An antibody Fv against a Thermoproteus TFIIB cyclin-like protein

The starting design was an antibody Fv seated on a mostly helical surface of the transcription factor TFIIB cyclin-like domain-containing protein from an unclassified Thermoproteus. All structures and binding effects here were inferred by computation, not observed.

Target, possibly a single domain: MDAPGYILNTSIKVLESIDKRKIQGKNPRVVAGTIFYLVSNRYGLSYDKNNIAKRLNISKLSIRDTAVYLKKICKELR

Starting design: VH: EVQLQQPGPVLVKPGPSVKISCKASGFTSKNAKYHWVKQSHGKSLEWIGLVDTANGKTYYNQQFKGKATLTVDTSSSTAYMDLNSLTSEDSAVYYCTRWNYGLMLLVVWGTGTTVTVSS VL: QIVLTQSPALMAASPGEKVTITCSVSSSNPLALYHWYQQKSETSPKPWIYGTSNLYSGVPVRFSGSGSGTSYSLTISSMEAEDAATYYCQQDDGRLSTFGGGTKLEIK

Computed backbone of the complex, before any changes:
Amino acid sequence: MDAPGYILNTSIKVLESIDKRKIQGKNPRVVAGTIFYLVSNRYGLSYDKNNIAKRLNISKLSIRDTAVYLKKICKELR
Amino acid sequence: EVQLQQPGPVLVKPGPSVKISCKASGFTSKNAKYHWVKQSHGKSLEWIGLVDTANGKTYYNQQFKGKATLTVDTSSSTAYMDLNSLTSEDSAVYYCTRWNYGLMLLVVWGTGTTVTVSS
Amino acid sequence: QIVLTQSPALMAASPGEKVTITCSVSSSNPLALYHWYQQKSETSPKPWIYGTSNLYSGVPVRFSGSGSGTSYSLTISSMEAEDAATYYCQQDDGRLSTFGGGTKLEIK
């Protein structure tokens, strides 16, 4: 398993650890992409918000705003 | 071939400091995370901290804050650990090791530097 | 501060015997990665199992790793003399890292 695979698996674990009621109604693609962005940066894999936004067809602003929110509700992402 | 070169054994007196080098060679990426690990004779591995060359950030085990200072000279691909206020409890083998971003794992280890602090 | 508790600290196994070494983590962290290192006397640690269950290059297939949450294990399906070593588990959360206390495995 390589680094992208590890980041994906870790991102899934982080997503599963979050109270689903606190992310209910949010775009699942934005939540998943934001977790991937935060986890990859944590490990020094500098995936750019622009790249993630393009690959997932979501806005860079959505990732930024969702990152602020997720850090508030999930200590491990801080 | 990739390697991390550390100095051989050092014998020092209590009180002053010692600076241990870790020279990286054979690596193609300039960005690196260097970790440092202590092992007292016959004891377990203790993580000291890391330095990340991409952003200059360091993270320390709380037990080693104030004891160890981690730096890097990117121009010479050399990481350094400075141990201050030496006591006999600092006598140990000190390893440097380099994070492998592809495997997200400490793959390459130095051979270790034995520090002996004697009265 | 995270504590990794390895059990047992010391054990011996006969050739062919199944060996299981455990690593308990004081609290779960979904961000963290868990690795195992092998160390023989007077040498640097070697990566052995990474990301919980992946064998590092050259590690015999009789080794396996498993675990989730706060409980992780290294298993040798059939002990060989060359497997006598100290094994360390490690947690890495991208910023901080912690080693377990080690398990010294001897051959009977």

HC and LC mark the binder's heavy and light chains, each numbered sequentially, and residues they contacted belong to the target. In the third HC loop, W99, Y101 and M104 together covered target A3, Y6, I7 and Y43 to L45. LC P30 and L31 lay against the helices around target V14 and E76, LC Y50 met target Y6, and the third LC loop hydrogen-bonded to target R42, Y43 and R78.

Trial 1 changed LC L to P at position 33 and G to E at position 51. The leucine had rested on Y43, and the glycine had grazed Y6. Of the two designs, the incumbent was by far the better predicted binder. The variant could not be placed reliably, so no contacts explained the result.

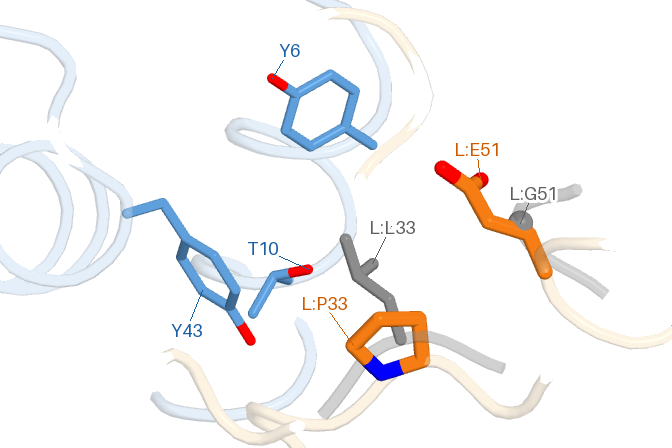
LC L to P at 33 and G to E at 51, with old side chains gray, new ones orange, and target Y6, T10 and Y43 blue. Here and below, any dashes link polar atoms that lie close in one sampled model; the text follows the consensus of the predictions, so the two can differ.

Trial 2 changed HC Y to M at position 101 and L to P at position 103. The tyrosine had covered G44 and L45, while the leucine had brushed M1 and Y6. With both introduced, the design became a tighter predicted binder and the new incumbent. HC M101 contacted Y6, Y43 and L45, and HC G102 moved its backbone hydrogen bond from A3 to Y6. The proline made little contact and may have reshaped the loop, although neither mutation was isolated.

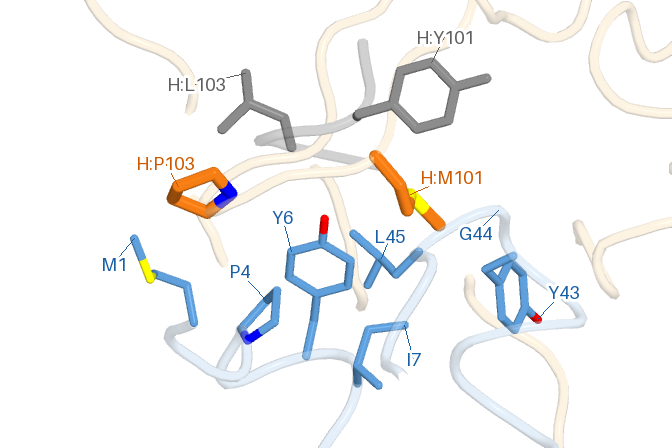
HC Y to M at 101 and L to P at 103, with target P4, Y6, Y43 and L45.

Trial 3 changed LC P to T at position 30 and D to W at position 93. The proline had sat against K13, V14, S17 and E76, and the aspartate's backbone had hydrogen-bonded to R42. Predicted binding was sharply down. Threonine gained hydrogen bonds to E76, while tryptophan only skimmed R42 and Y43. Lost proline rigidity or poorly accommodated bulk may have been responsible.

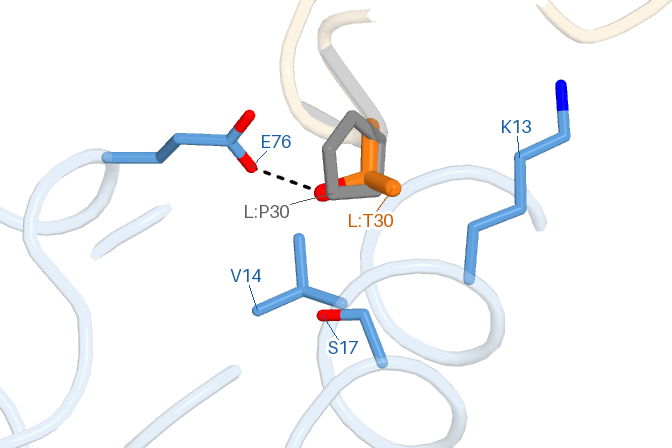
LC P to T at 30, with target K13, V14, S17 and E76.

Trial 4 changed LC Y to S at framework position 50 and R to K at position 95. The tyrosine had touched Y6. The arginine had leaned on R42, despite their like charges, and hydrogen-bonded to the R78 backbone. In our screen, the pair was predicted to weaken binding. Lysine kept those contacts but serine lost Y6, making the missing ring the likelier cause.

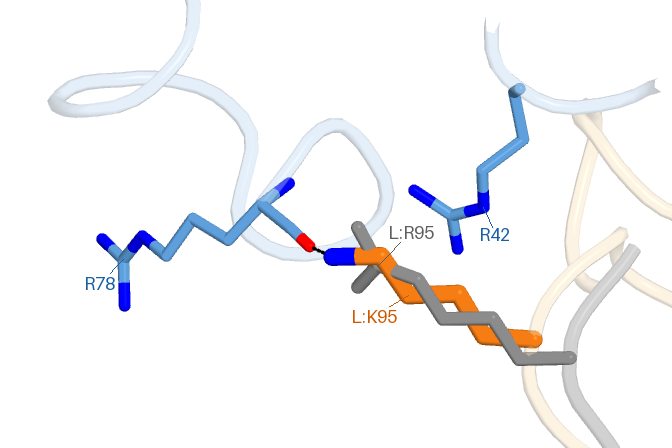
LC R to K at 95, with target R42 and R78.

Trial 5 changed LC G to P at position 94, which had grazed R42 and Y43, and R to I at position 95, which had held R42 and R78. The pair was expected to weaken the complex greatly. Both new residues contacted R42, but the R78 hydrogen bond disappeared, as did the one from LC D93 to R42. Isoleucine's side chain cannot hydrogen-bond, and proline may have distorted the loop.

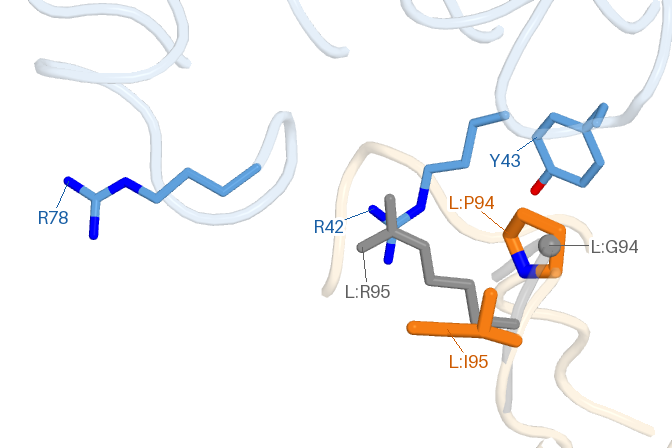
LC G to P at 94 and R to I at 95, with target R42, Y43 and R78.

Trial 6 changed LC L to V at position 33, which had met Y6 and Y43, and Y to L at position 50, another Y6 contact. Between incumbent and variant, the prediction strongly favored the incumbent. Valine still touched both tyrosines, but LC L50 lost steady contact and HC G102 lost its hydrogen bond. A looser hold on Y6 was a plausible cause.

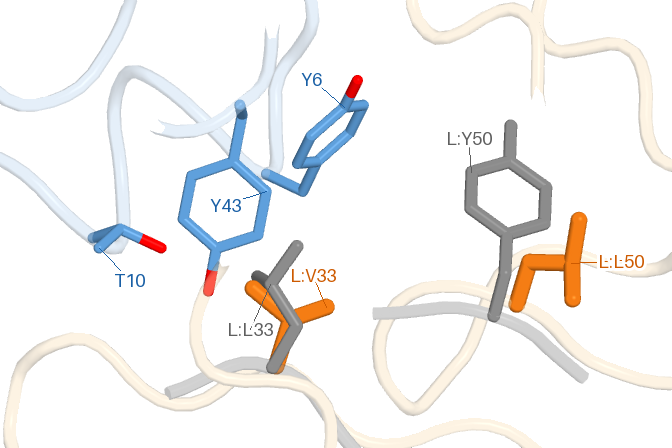
LC L to V at 33 and Y to L at 50, with target Y6, T10 and Y43.

Trial 7 changed HC N to S at position 100, HC M to Y at position 101 and LC L to A at position 96. Only the methionine had made steady contacts, with Y6, Y43 and L45. Once mutated, the design bound more tightly in the model and became the incumbent. The restored tyrosine lay on Y43 and L45, and HC K33 gained contact with Y43. Serine and alanine made no steady contact, so any contribution from them was probably indirect. No single mutation could be credited.

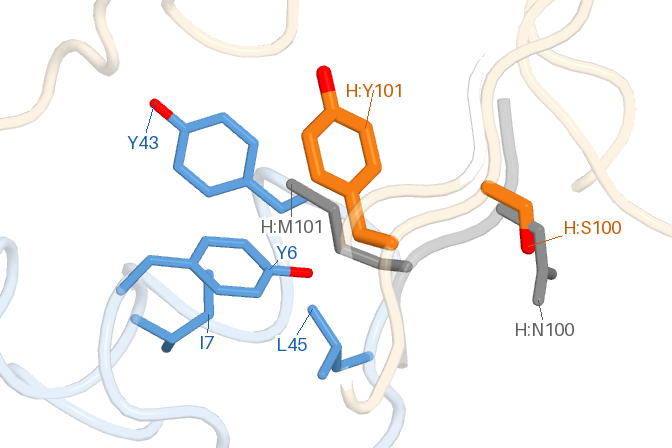
HC M to Y at 101 and N to S at 100, with target Y6, Y43 and L45.

Trial 8 changed HC Y to S at position 101, which had covered Y43 and L45, and LC D to L at position 92, whose backbone had hydrogen-bonded to Y43. The computed call was that binding fell. Leucine kept that bond, and serine touched L45 and bonded to the Y43 backbone. However, HC 101, HC K33 and LC L31 all stopped packing against Y43, which may explain the loss.

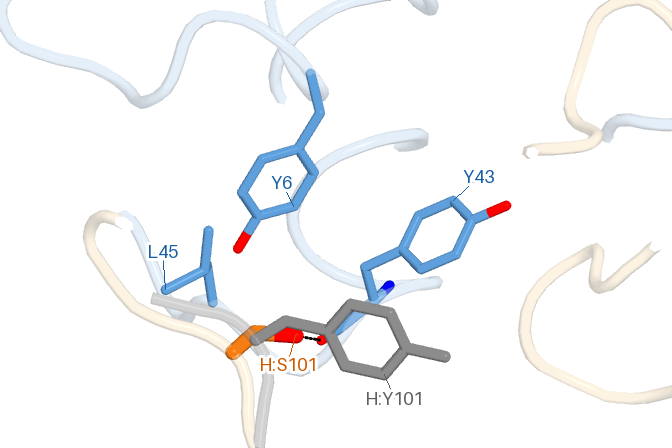
HC Y to S at 101, with target Y6, Y43 and L45.

Trial 9 changed HC G to W at position 102, whose backbone had bonded to Y6, and LC G to N at position 94, which had brushed R42 and Y43. The screen predicted much weaker binding. Tryptophan reached D2 to P4 and L45, and asparagine engaged R42 and Y43, but HC K33 lost its hold on both. Replacing the glycines may have crowded neighbors or strained the loops.

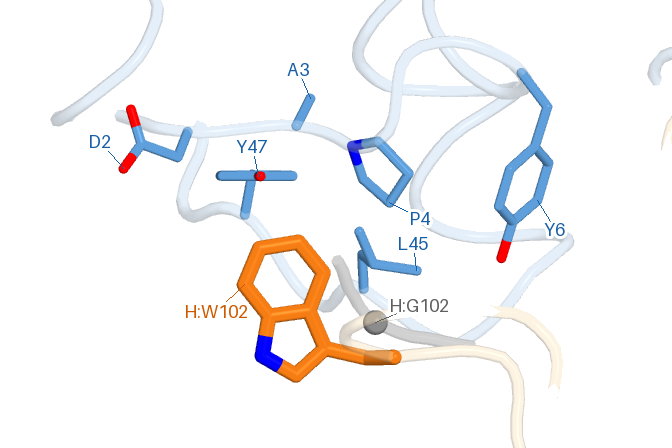
HC G to W at 102, with target D2, A3, P4, Y6 and L45.

Trial 10 changed HC Y to L at position 101 and LC L to R at position 33. Both old residues had touched Y43, the tyrosine also L45 and the leucine also Y6. A far weaker complex was expected. Both replacements kept those partners and arginine hydrogen-bonded to Y6, but HC G102 lost its own bond there. Charge may have been costly between the target tyrosines, as may losing the HC ring.

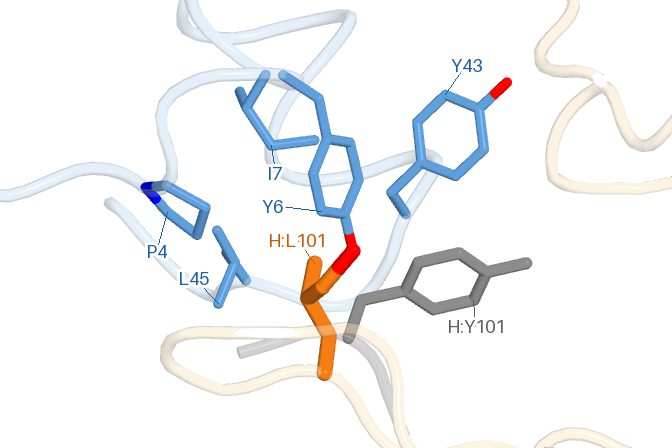
HC Y to L at 101, with target Y6, I7, Y43 and L45.

Trial 11 changed LC L to M at position 31, nestled among T10, V14, V39, R42, Y43 and E76, and D to S at position 93, backbone-bonded to R42. Neither design was the better predicted binder, so the incumbent stayed. Methionine filled much the same site and serine kept the bond, apparently preserving both roles.

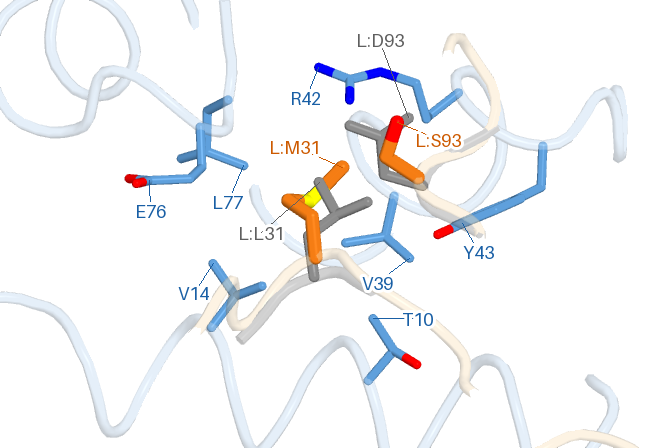
LC L to M at 31 and D to S at 93, with target V14, V39, R42 and L77.

Trial 12 changed HC K to F at position 33 and LC D to S at position 93. Both old residues had hydrogen-bonded with R42, and the lysine had also touched Y43. Modelled binding became neither tighter nor weaker, and the incumbent remained. Serine kept its bond, while phenylalanine lay on Y43 and G44, perhaps offsetting the lysine's lost bond.

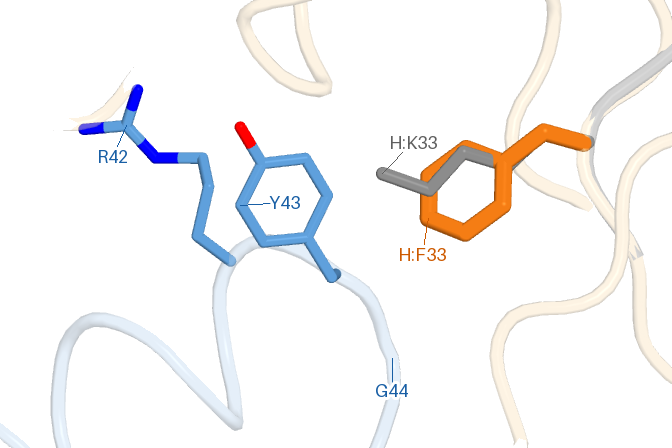
HC K to F at 33, with target R42, Y43 and G44.

Trial 13 changed HC Y to E at position 101, which had rested on Y43 and L45, and LC L to K at position 33, which had bridged Y6 and Y43. Predicted binding was steeply down. Both kept those partners and glutamate hydrogen-bonded to Y6, but the HC G102 bond vanished. Stripping water from charged groups at this aromatic patch was a likely penalty.

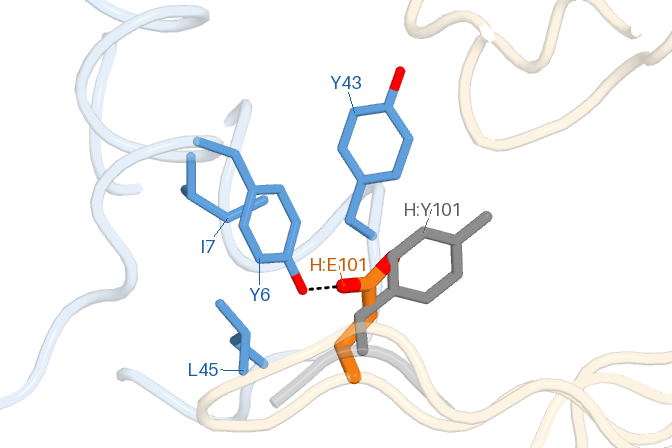
HC Y to E at 101, with target Y6, Y43 and L45.

Trial 14 changed HC L to I at position 105, which had grazed Y6, and LC P to W at position 30, which had met K13, V14, S17 and E76. Our screen predicted weaker binding. Isoleucine settled against Y6, but tryptophan lost K13 and E76, suggesting that compact proline fitted better.

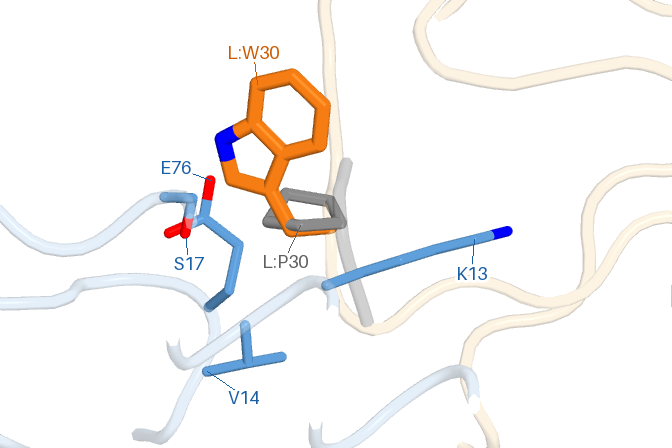
LC P to W at 30, with target K13, V14, S17 and E76.

Trial 15 changed LC N to M at position 29, which had skimmed E76, and D to G at position 93, backbone-bonded to R42. The pair was expected to leave binding about unchanged and was not kept. Both new residues made only glancing contact. The R42 bond was either dispensable or offset by a new one from the LC L31 backbone to E76.

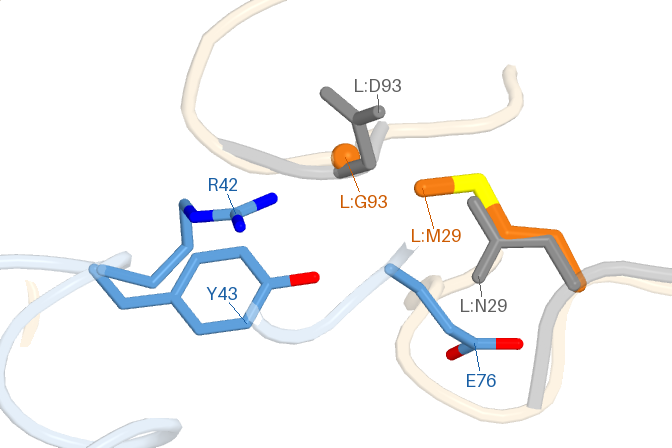
LC D to G at 93 and N to M at 29, with target R42, Y43 and E76.

Trial 16 changed HC G to F at position 102, backbone-bonded to Y6, and LC L to D at position 31, seated by V14, V39 and Y43. Of the two, the incumbent was predicted to bind far better. No dependable placement emerged to show contacts, though charge in a largely nonpolar site and bulk replacing glycine were plausible liabilities.

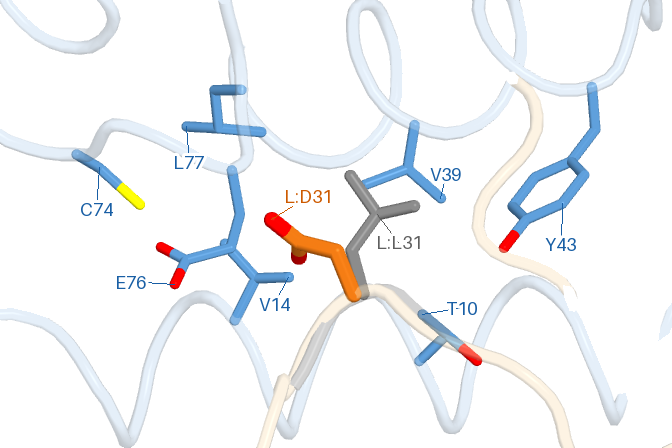
LC L to D at 31, overlaid on the incumbent's pose, with target V14, V39, Y43 and E76.

Trial 17 changed LC Y to F at position 50, which had touched Y6, and R to A at position 95, which had held R42 and R78. With these in place, the design became a weaker predicted binder. Phenylalanine retained Y6, whereas alanine lost R78 and scarcely reached R42, pointing to the shortened side chain as the likelier cause.

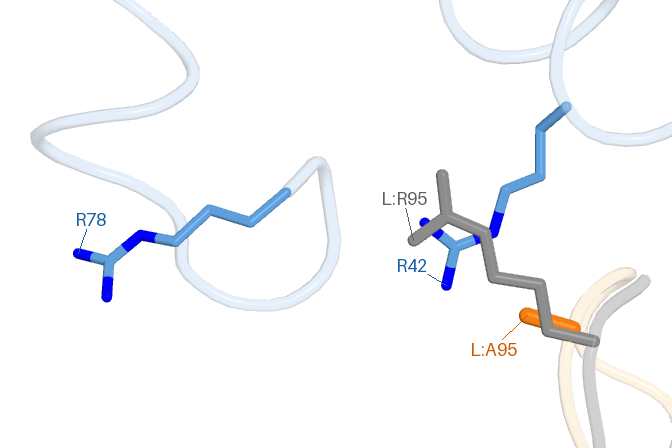
LC R to A at 95, with target R42 and R78.

Trial 18 changed LC Y to I at position 50, which had touched Y6, and G to F at position 94, which had grazed R42 and Y43. The computed call was a large drop in binding. Phenylalanine pressed on R42 and Y43, but isoleucine lost Y6 and LC L31 stopped packing against T10 and Y43. Either the missing ring or the added bulk could have been responsible.

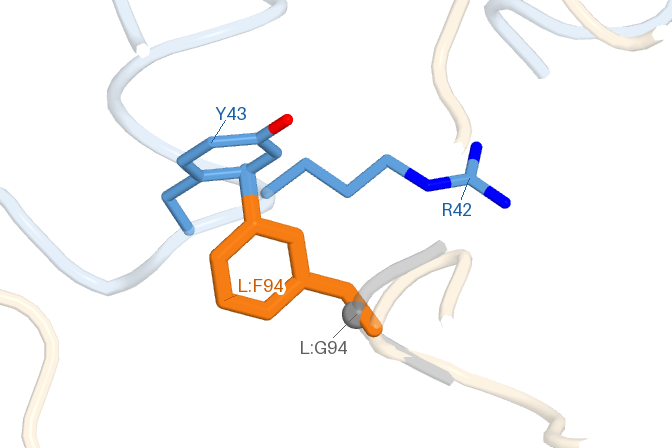
LC G to F at 94, with target R42 and Y43.

The best design came from trial 7 and was predicted to bind far better than the start, with a confidently modelled interface. It carried HC N to S at position 100, HC L to P at position 103 and LC L to A at position 96.

Final design: VH: EVQLQQPGPVLVKPGPSVKISCKASGFTSKNAKYHWVKQSHGKSLEWIGLVDTANGKTYYNQQFKGKATLTVDTSSSTAYMDLNSLTSEDSAVYYCTRWSYGPMLLVVWGTGTTVTVSS VL: QIVLTQSPALMAASPGEKVTITCSVSSSNPLALYHWYQQKSETSPKPWIYGTSNLYSGVPVRFSGSGSGTSYSLTISSMEAEDAATYYCQQDDGRASTFGGGTKLEIK

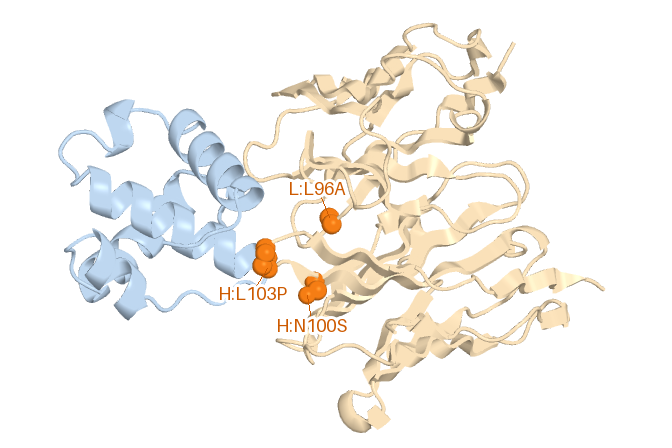
The final complex, with the target pale blue, the binder pale orange and side chains differing from the start as orange spheres.

Because mutations came in groups, preferences at single positions remained inferences. The predictions favored uncharged packing around target Y6, Y43 and L45, using tyrosine or perhaps methionine at HC 101, leucine at LC 33 and an aromatic ring at LC 50. Around target V14 they favored proline at LC 30 and leucine or methionine at LC 31, and toward target R78 a long hydrogen-bond donor at LC 95. LC 93 tolerated small residues, and HC 33 lysine or phenylalanine. The predictions argued against charge at LC 31, LC 33 or HC 101, tryptophan at LC 30 or 93, and replacing the glycines at HC 102 and LC 94, even where that added contacts.